Antibody Fv designs against Rho GTPase-activating protein gacX

The target is gacX from Dictyostelium discoideum: STVEEVNIPLFLHNGFKYIIQHGLGIEGIFRIAGTKDKVKQLQMQLDKGENIDYDASKVDPVDLADLMKIYFRELPDCLLQSDQYDHFISLLTLDRLGQIQKLRELVSSLRPENREMLKQLIWFLGRIAVNSTTNKMSEENLGLVWGPNLLWKGGKAVSTTDMMELMAGAGKIKLIVTLLIEEQEHVF

The starting Fv, numbered sequentially along each chain, is: VH: QVQLVQSGAEVKKPGASVKVSCKASGYTFTSYYMHWVRQAPGQGLEWMGEIDPSDSYDDYNEKFKGKATMTSDTSASTAYMELSSLRSDDTAVYYCARGYDDYDAWFDYWGQGTTVTVSS VL: DIVMTQSPSTLSASVGDRVTITCKADEQIASYLAWYQQKPGKAPKLLISDASKLQSGVPSRFSGSGSGTEFTLTISSLQPDDFATYFCQQYNKAPWTFGQGTKLEIK

Computed backbone of the complex, before any changes:
């Protein structure tokens, strides 16, 4: 069919398309900071239910990149589902083939709406990574930036004695997101 | 408590280079950007650039690209800024400053400053 | 680059006075503005973030206001410790830029 299911918010669908058209060559896309007041204005439009015509408004792809990260970070629960945190982290104890198999299982068990959104996001991040010689955003760099936006432990109060665990967890989440991008053809 | 301790004052001749260090303590070094800010004698403050110690991502004010190089050593919790091809107008106090987080570039803790004097 | 302009450049005042320092951006920066205090030979000290959010340990006589392009720092009753140079700084858009400073001197 000409229109396969668009099961994700329209602003994301159109946003992915816009960045593919205008942002693949931007050094540090998703890593460099956007203009905060412009990102806030876009967020306010979105919160009001307004449709954003990115081309007509000449939206800076860097600002849109920040808006996307904010959207995922502000979800009621993280996209990979906080109750699955330990399952995701534990897959890193397996060899590469086992990691891919376990990741496929975990992705299959996500709520359908989360799985579809993840699939489209990871496909999009793969498009950015293919252009990493220009934009400097490898799968690993994207994993670093996107990790905190996609997976966290729910509701945890963190003491200063947990700092080593926090740092170790952040590095592991980076690897999981990197694996999702690198192996998406085997995971989805 | 958070503390940033910088290396001591330097006197250099034109054409030389200098490397200023900034040792961090009292917080997780890799969780915060480190920024460098210049203050020429009797002048205001000028942001020079930033480094993320977690992956060595650096970004520079265009004015200082090619002049400054920012690096870090996570095992020593220390950030560095090297100035190359020094000129007399590079004479200034150089501060390291901790950014609040990766989104907000306001500086909650500052080093004591390192005076670099360039004279023949 | 966003140009931040402070006024006045120098301000003479007495202990107990109410003092206002203005900072103007040449383009919209919403509330993404910080204020710093600097004493001679010392590093700057953060006073206010987000235009009006007073930092921990900063005396309540300091306050900030404004949004958009025009911002003020107010000291409600000047104390001897407050004689210093004050800088505003925008963090809306890189490069992060500072105002030229306002020197607050004892009258």
């Amino acid at each position: 069919s000409t229109v396969e299911e668009v099961n994700i918010p329209l602003f994301l669908h159109n946003g992915f398309k816009y960045i593919i058209q205008h942002g693949l060559g931007i050094e540090g896309i998703f890593r460099i900071a956007g203009t905060k007041d412009k990102v806030k204005q876009l967020q306010m439009q979105l919160d009001k239910g307004e449709n954003i015509d990115y081309d007509a408004s000449k939206v800076d792809p860097v600002d849109l990149a920040d808006l996307m990260k904010i959207y995922f970070r502000e979800l009621p629960d993280c996209l990979l589902q906080s109750d699955q945190y330990d399952h995701f982290i534990s897959l890193l104890t397996l060899d590469r083939l086992g990691q891919i198999q376990k990741l496929r299982e975990l992705v299959s068990s996500l709520r359908p709406e989360n799985r579809e959104m993840l699939k489209q996001l990871i496909w999009f991040l793969g498009r950015i990574a293919v252009n990493s010689t220009t934009n400097k955003m490898s799968e690993e760099n994207l994993g670093l930036v996107w990790g905190p936006n996609l997976l966290w432990k729910g509701g945890k109060a963190v003491s200063t004695t947990d700092m080593m665990e926090l740092m170790a967890g952040a590095g592991k989440i980076k690897l999981i997101v990197t694996l999702l991008i690198e192996e998406q053809e085997h995971v989805f | 408590q958070v503390q940033l301790v910088q290396s001591g004052a330097e006197v250099k001749k034109p054409g030389a280079s200098v490397k200023v260090s900034c040792k961090a303590s009292g917080y997780t070094f890799t969780s915060y950007y480190m920024h460098w800010v210049r203050q020429a004698p009797g002048q205001g403050l000028e942001w020079m650039g930033e480094i993320d110690p977690s992956d060595s991502y650096d970004d520079y004010n265009e004015k200082f690209k090619g002049k400054a190089t920012m690096t870090s050593d996570t095992s020593a919790s220390t950030a560095y800024m090297e100035l190359s091809s020094l000129r007399s107008d590079d004479t200034a106090v150089y501060y390291c400053a901790r950014g609040y987080d990766d989104y907000d570039a306001w500086f909650d803790y500052w080093g004591q400053g390192t005076t670099v004097t360039v004279s023949s | 680059d966003i140009v931040m302009t402070q006024s006045p450049s120098t301000l003479s005042a007495s202990v107990g006075d109410r003092v206002t320092i203005t900072c103007k951006a040449d383009e919209q920066i919403a509330s993404y503005l910080a204020w710093y205090q600097q004493k001679p030979g010392k590093a700057p000290k953060l006073l206010i973030s987000d235009a009006s959010k007073l930092q921990s340990g900063v005396p309540s006589r300091f306050s900030g206001s404004g949004s958009g392009t025009e911002f003020t720092l107010t000291i409600s009753s000047l104390q001897p410790d407050d004689f210093a140079t004050y800088f505003c700084q925008q963090y809306n858009k890189a490069p992060w830029t500072f105002g030229q400073g306002t020197k607050l001197e004892i009258k």

None of these binders has been made or assayed; all structures and binding effects are predictions.

1. Heavy-chain Y103Q is paired with light-chain Q28S. Y103 packs against and hydrogen-bonds to target R73, and its backbone bonds to target K36, while Q28 grazes target D37. Once both substitutions are made, the predicted interaction is undermined, and the start remains the best design so far. Q103 keeps the backbone bond but trades R73 for target D66. The pose shifts, and heavy-chain D52 and D55 lose their salt bridges to target R31, which may explain the decline.

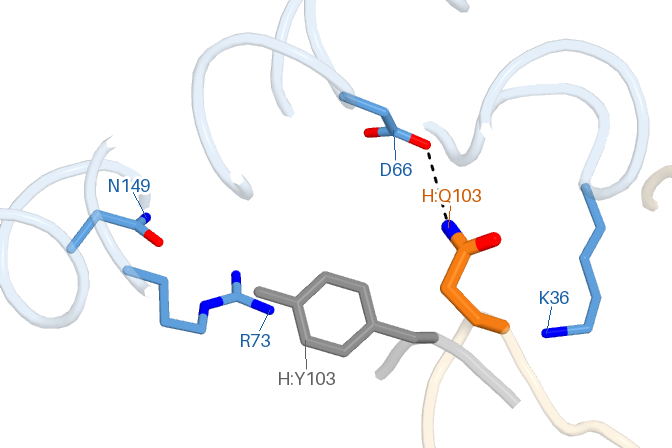
Heavy-chain Y103Q with target K36, D66, R73 and N149, showing the old side chain in gray, the new in orange and the target residues in blue. Only one of the repeated predictions is pictured each time, with dashes for its possible hydrogen bonds; a bond that most other predictions lack is treated as absent in the text.

2. Heavy-chain E50W, at a position with no stable target contact, accompanies light-chain Q28N, beside target D37. Introducing the pair increases predicted affinity, and both are carried forward. N28 hydrogen-bonds to D37, while W50 only brushes target R31. Light-chain W96 gains contact with target A33, and heavy-chain Y33 loses its bond to R31. The shorter amide may be better placed for D37, but neither substitution is tested alone.

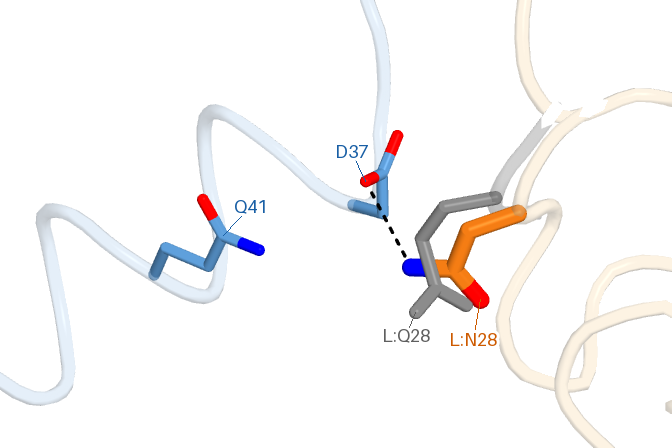
Light-chain Q28N with target D37 and Q41.

3. Light-chain N92S changes a residue that hydrogen-bonds to the backbone of target K36 and D37 and to the D37 side chain. As I read the prediction, this is a large loss for binding, and N92 stays. No reliable pose emerges. Serine is probably too short to replace an amide that both donates and accepts hydrogen bonds.

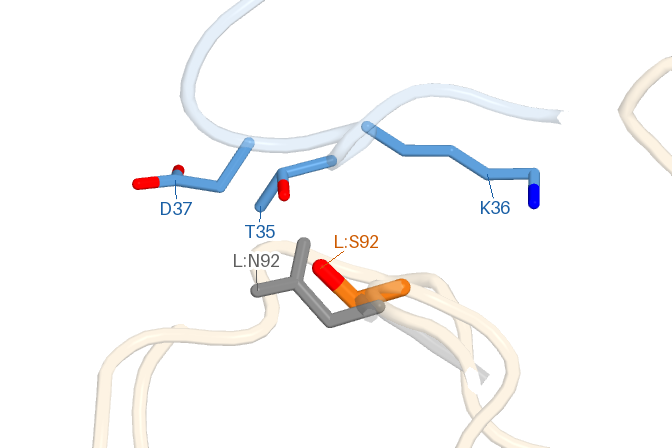
Light-chain N92S with target T35, K36 and D37.

4. Heavy-chain D55R replaces an aspartate that forms a salt bridge with target R31 and rests against target L144. Once it is made, the modelled interaction is severely undermined, so D55 is kept. The Fv cannot be placed with confidence, plausibly because an attractive charge pair becomes two repelling arginines.

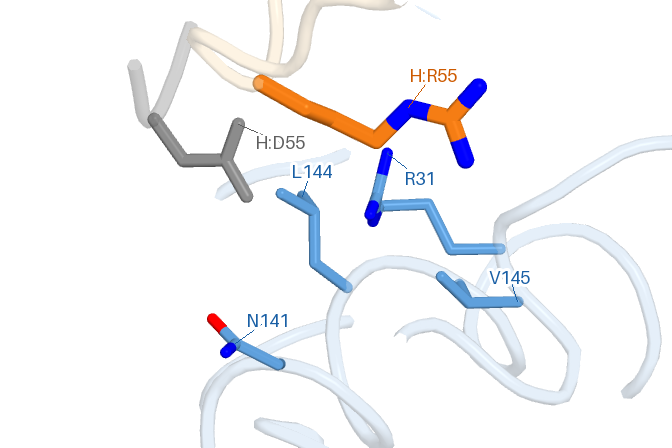
Heavy-chain D55R with target R31, N141, L144 and V145.

5. Light-chain Y32Q exchanges a ring lying against target K36 for an amide. Introducing it sharply decreases predicted affinity, and Y32 stays. The new contacts are uncertain, but a flexible glutamine likely supports the lysine's hydrocarbon stem less well than a flat aromatic face.

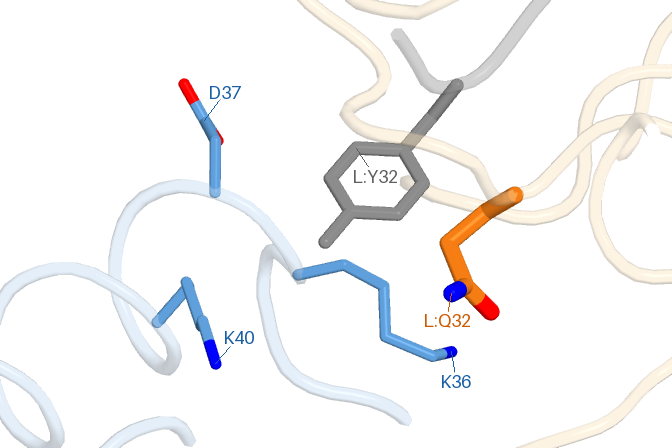
Light-chain Y32Q with target K36, D37 and K40.

6. Light-chain N28R puts arginine where asparagine hydrogen-bonds to target D37. I see a large predicted loss for binding, and N28 is retained. The resulting pose is too doubtful to explain it. Charge alone would favor arginine near an aspartate, so size or geometry may matter more here.

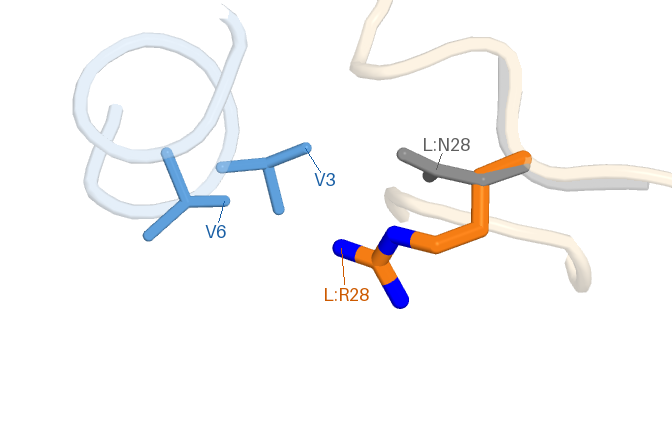
Light-chain N28R with target V3 and V6, the two binders superimposed.

7. Light-chain A30K lengthens a side chain that only skims target D37. With this substitution made, the predicted interaction is greatly weakened, and the lysine is dropped. No dependable pose results. Repulsion from nearby target K40 could outweigh any attraction to D37.

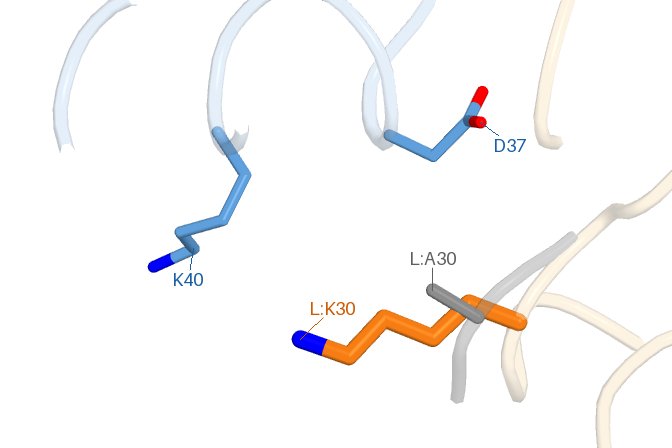
Light-chain A30K with target D37 and K40.

8. Light-chain A30D replaces the same alanine at the edge of target D37. Introducing it increases predicted affinity, giving the best design so far. D30 forms a salt bridge with target K40. The opposite results for lysine and aspartate suggest that K40 sets the charge preference here, despite the neighboring D37.

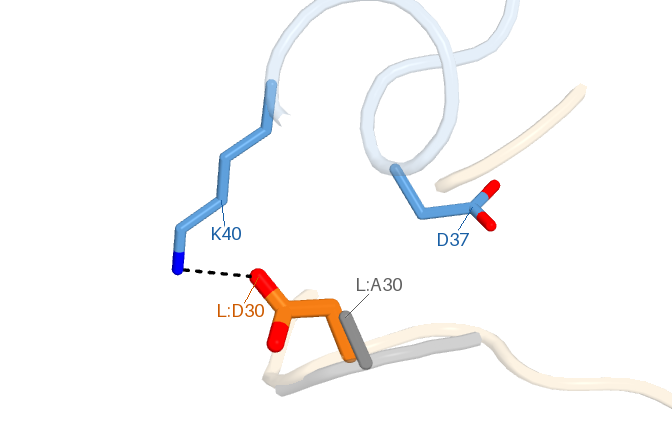
Light-chain A30D with target D37 and K40.

9. Heavy-chain W50E and Y100L come with light-chain D30W. W50 lightly touches target R31, Y100 has no lasting target contact, and D30 pairs with target K40. To my eye, the combination is a major loss for predicted binding, and none of it is kept. The complex has no trustworthy pose. Removing the K40 salt bridge is a plausible cause, but the three effects cannot be separated.

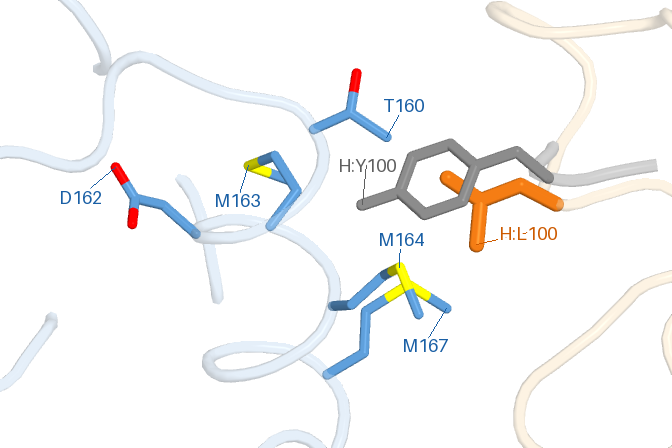
Heavy-chain Y100L with target T160, D162, M163, M164 and M167.

10. Heavy-chain D52Y and D59T join light-chain W96F. D52 forms a salt bridge with target R31, while D59 and W96 graze target I32 and A33, respectively. Once these are made, the predicted interaction is about the same as in the best design so far, which stays unchanged. Y52 packs against target R31 and L144, T59 still grazes I32, and F96 makes no consistent contact. New packing, including heavy-chain T28 and S31 against target M164 and M167, may offset the lost salt bridge.

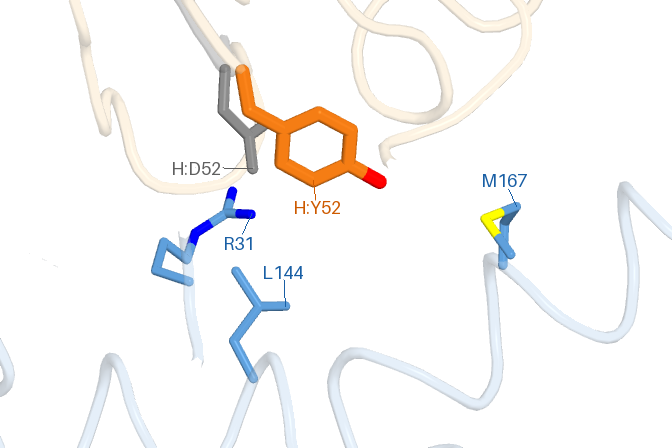
Heavy-chain D52Y with target R31, L144 and M167.

11. Heavy-chain D59Y is combined with light-chain K93S and A94Y. D59 just reaches target I32, K93 leans on target T35, and A94 has no regular partner. Introducing all three greatly increases predicted affinity, and they are carried forward. Y59 packs against target E27 and I32, Y94 covers target I32 and A33, and S93 adds a hydrogen bond to T35. Heavy-chain Y57 moves its hydrogen bond from the backbone of target G28 to that of K136, and also meets target M137 and N141. Burying the nonpolar I32 and A33 under aromatic rings probably helps, though no single substitution can take the credit.

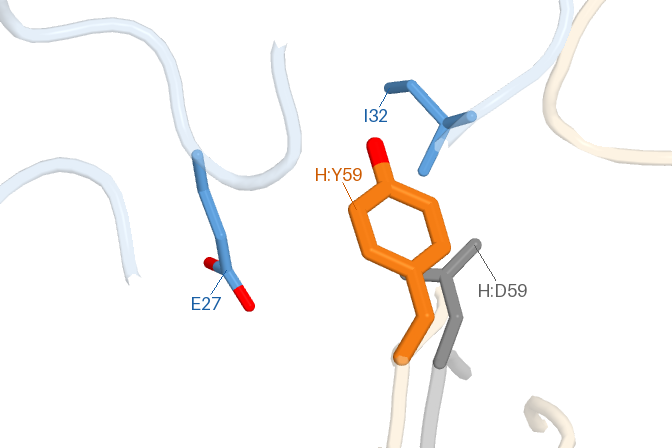
Heavy-chain D59Y with target E27 and I32.

12. Heavy-chain Y57I is paired with light-chain N92Y. Y57 touches target R31, K136, M137 and N141, and N92 hydrogen-bonds to target K36 and D37. I read the pair as a large predicted loss for binding, and neither is adopted. The Fv's placement is unreliable. Both substitutions remove hydrogen-bonding groups from their existing positions, so either could be responsible.

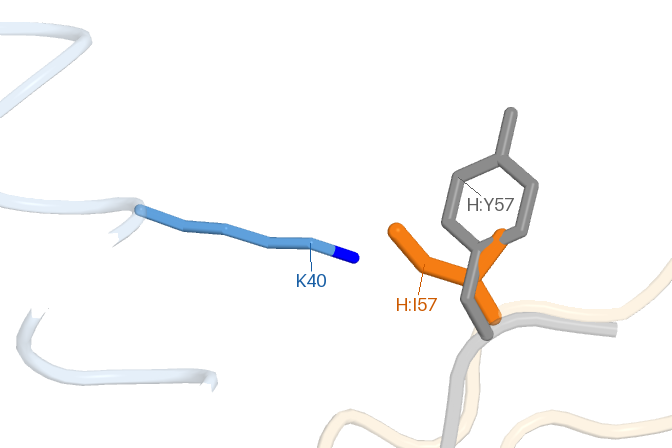
Heavy-chain Y57I with target K40, the two binders superimposed.

13. Heavy-chain Y59K and Y103D replace tyrosines that lie against target E27 and I32, and target K36, respectively. Once both are made, the computed interaction is undermined, so the tyrosines stay. K59 keeps only I32. D103 adds a salt bridge to K36, but heavy-chain D102 loses contacts with target I32, A33 and K36. The new charge pair apparently does not repay the lost packing.

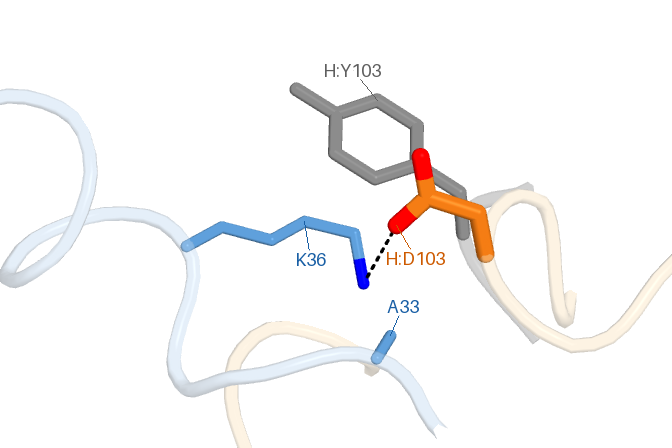
Heavy-chain Y103D with target A33 and K36.

14. Light-chain N92Y alone replaces the asparagine bonded to target K36 and D37. Introducing it steeply decreases predicted affinity, and N92 stays. Y92 merely rests against target T35. The asparagine's hydrogen bonds disappear, as do those from heavy-chain D102 and Y103 to K36 and from light-chain N28 to D37. Since smaller and larger replacements both fare badly, the amide's exact fit seems to organize this region. N92Y could also account for design 12, leaving the effect of Y57I unknown.

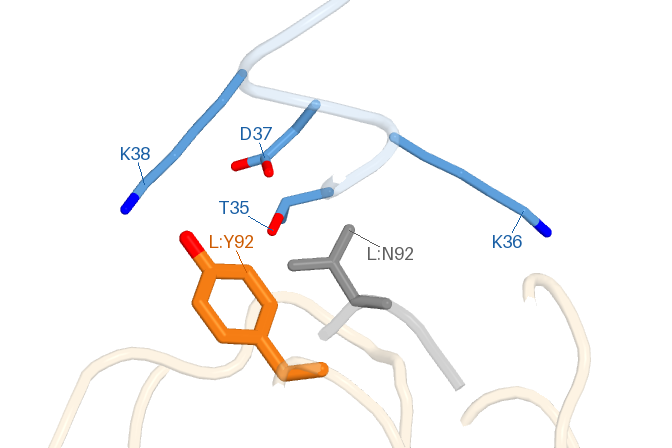
Light-chain N92Y with target T35, K36, D37 and K38.

Design 11 is the best overall: VH: QVQLVQSGAEVKKPGASVKVSCKASGYTFTSYYMHWVRQAPGQGLEWMGWIDPSDSYDYYNEKFKGKATMTSDTSASTAYMELSSLRSDDTAVYYCARGYDDYDAWFDYWGQGTTVTVSS VL: DIVMTQSPSTLSASVGDRVTITCKADENIDSYLAWYQQKPGKAPKLLISDASKLQSGVPSRFSGSGSGTEFTLTISSLQPDDFATYFCQQYNSYPWTFGQGTKLEIK

It carries heavy-chain E50W and D59Y and light-chain Q28N, A30D, K93S and A94Y. Its predicted binding is far better than that of the start, and its interface is modelled with confidence.

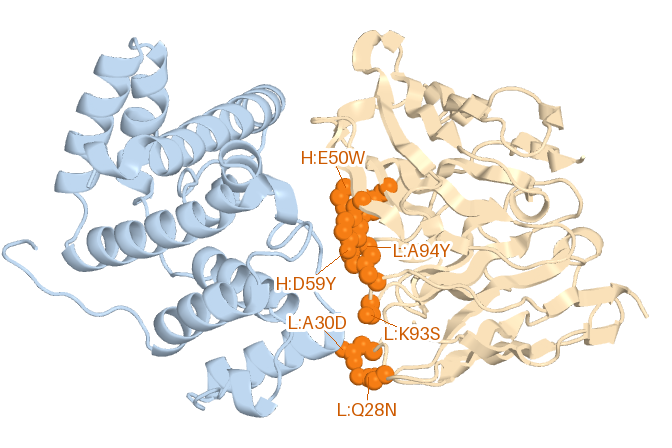
The whole final complex, with the target in pale blue, the binder in pale orange and side chains that differ from the start as orange spheres.

Along target T35 to K40, the predictions favor asparagine at light-chain 92, tyrosine at light-chain 32 against K36, and aspartate at light-chain 30 facing K40. Small hydrogen-bonding residues appear to suit light-chain 28 and 93, while the backbones of heavy-chain D102 and Y103 also hold K36.

Around target R31, they favor an acid at heavy-chain 55, with more latitude at heavy-chain 52. Tyrosines at heavy-chain 59 and light-chain 94 appear to suit the I32 and A33 patch, although that evidence comes from combined substitutions. Heavy-chain Y57 and D58 extend the modelled interface to target K136, and heavy-chain K65 pairs with target E27.

The predictions argue against long, positively charged side chains at heavy-chain 55 and light-chain 28 and 30, against resizing light-chain N92, and against removing the ring of light-chain Y32 or, less certainly, heavy-chain Y103.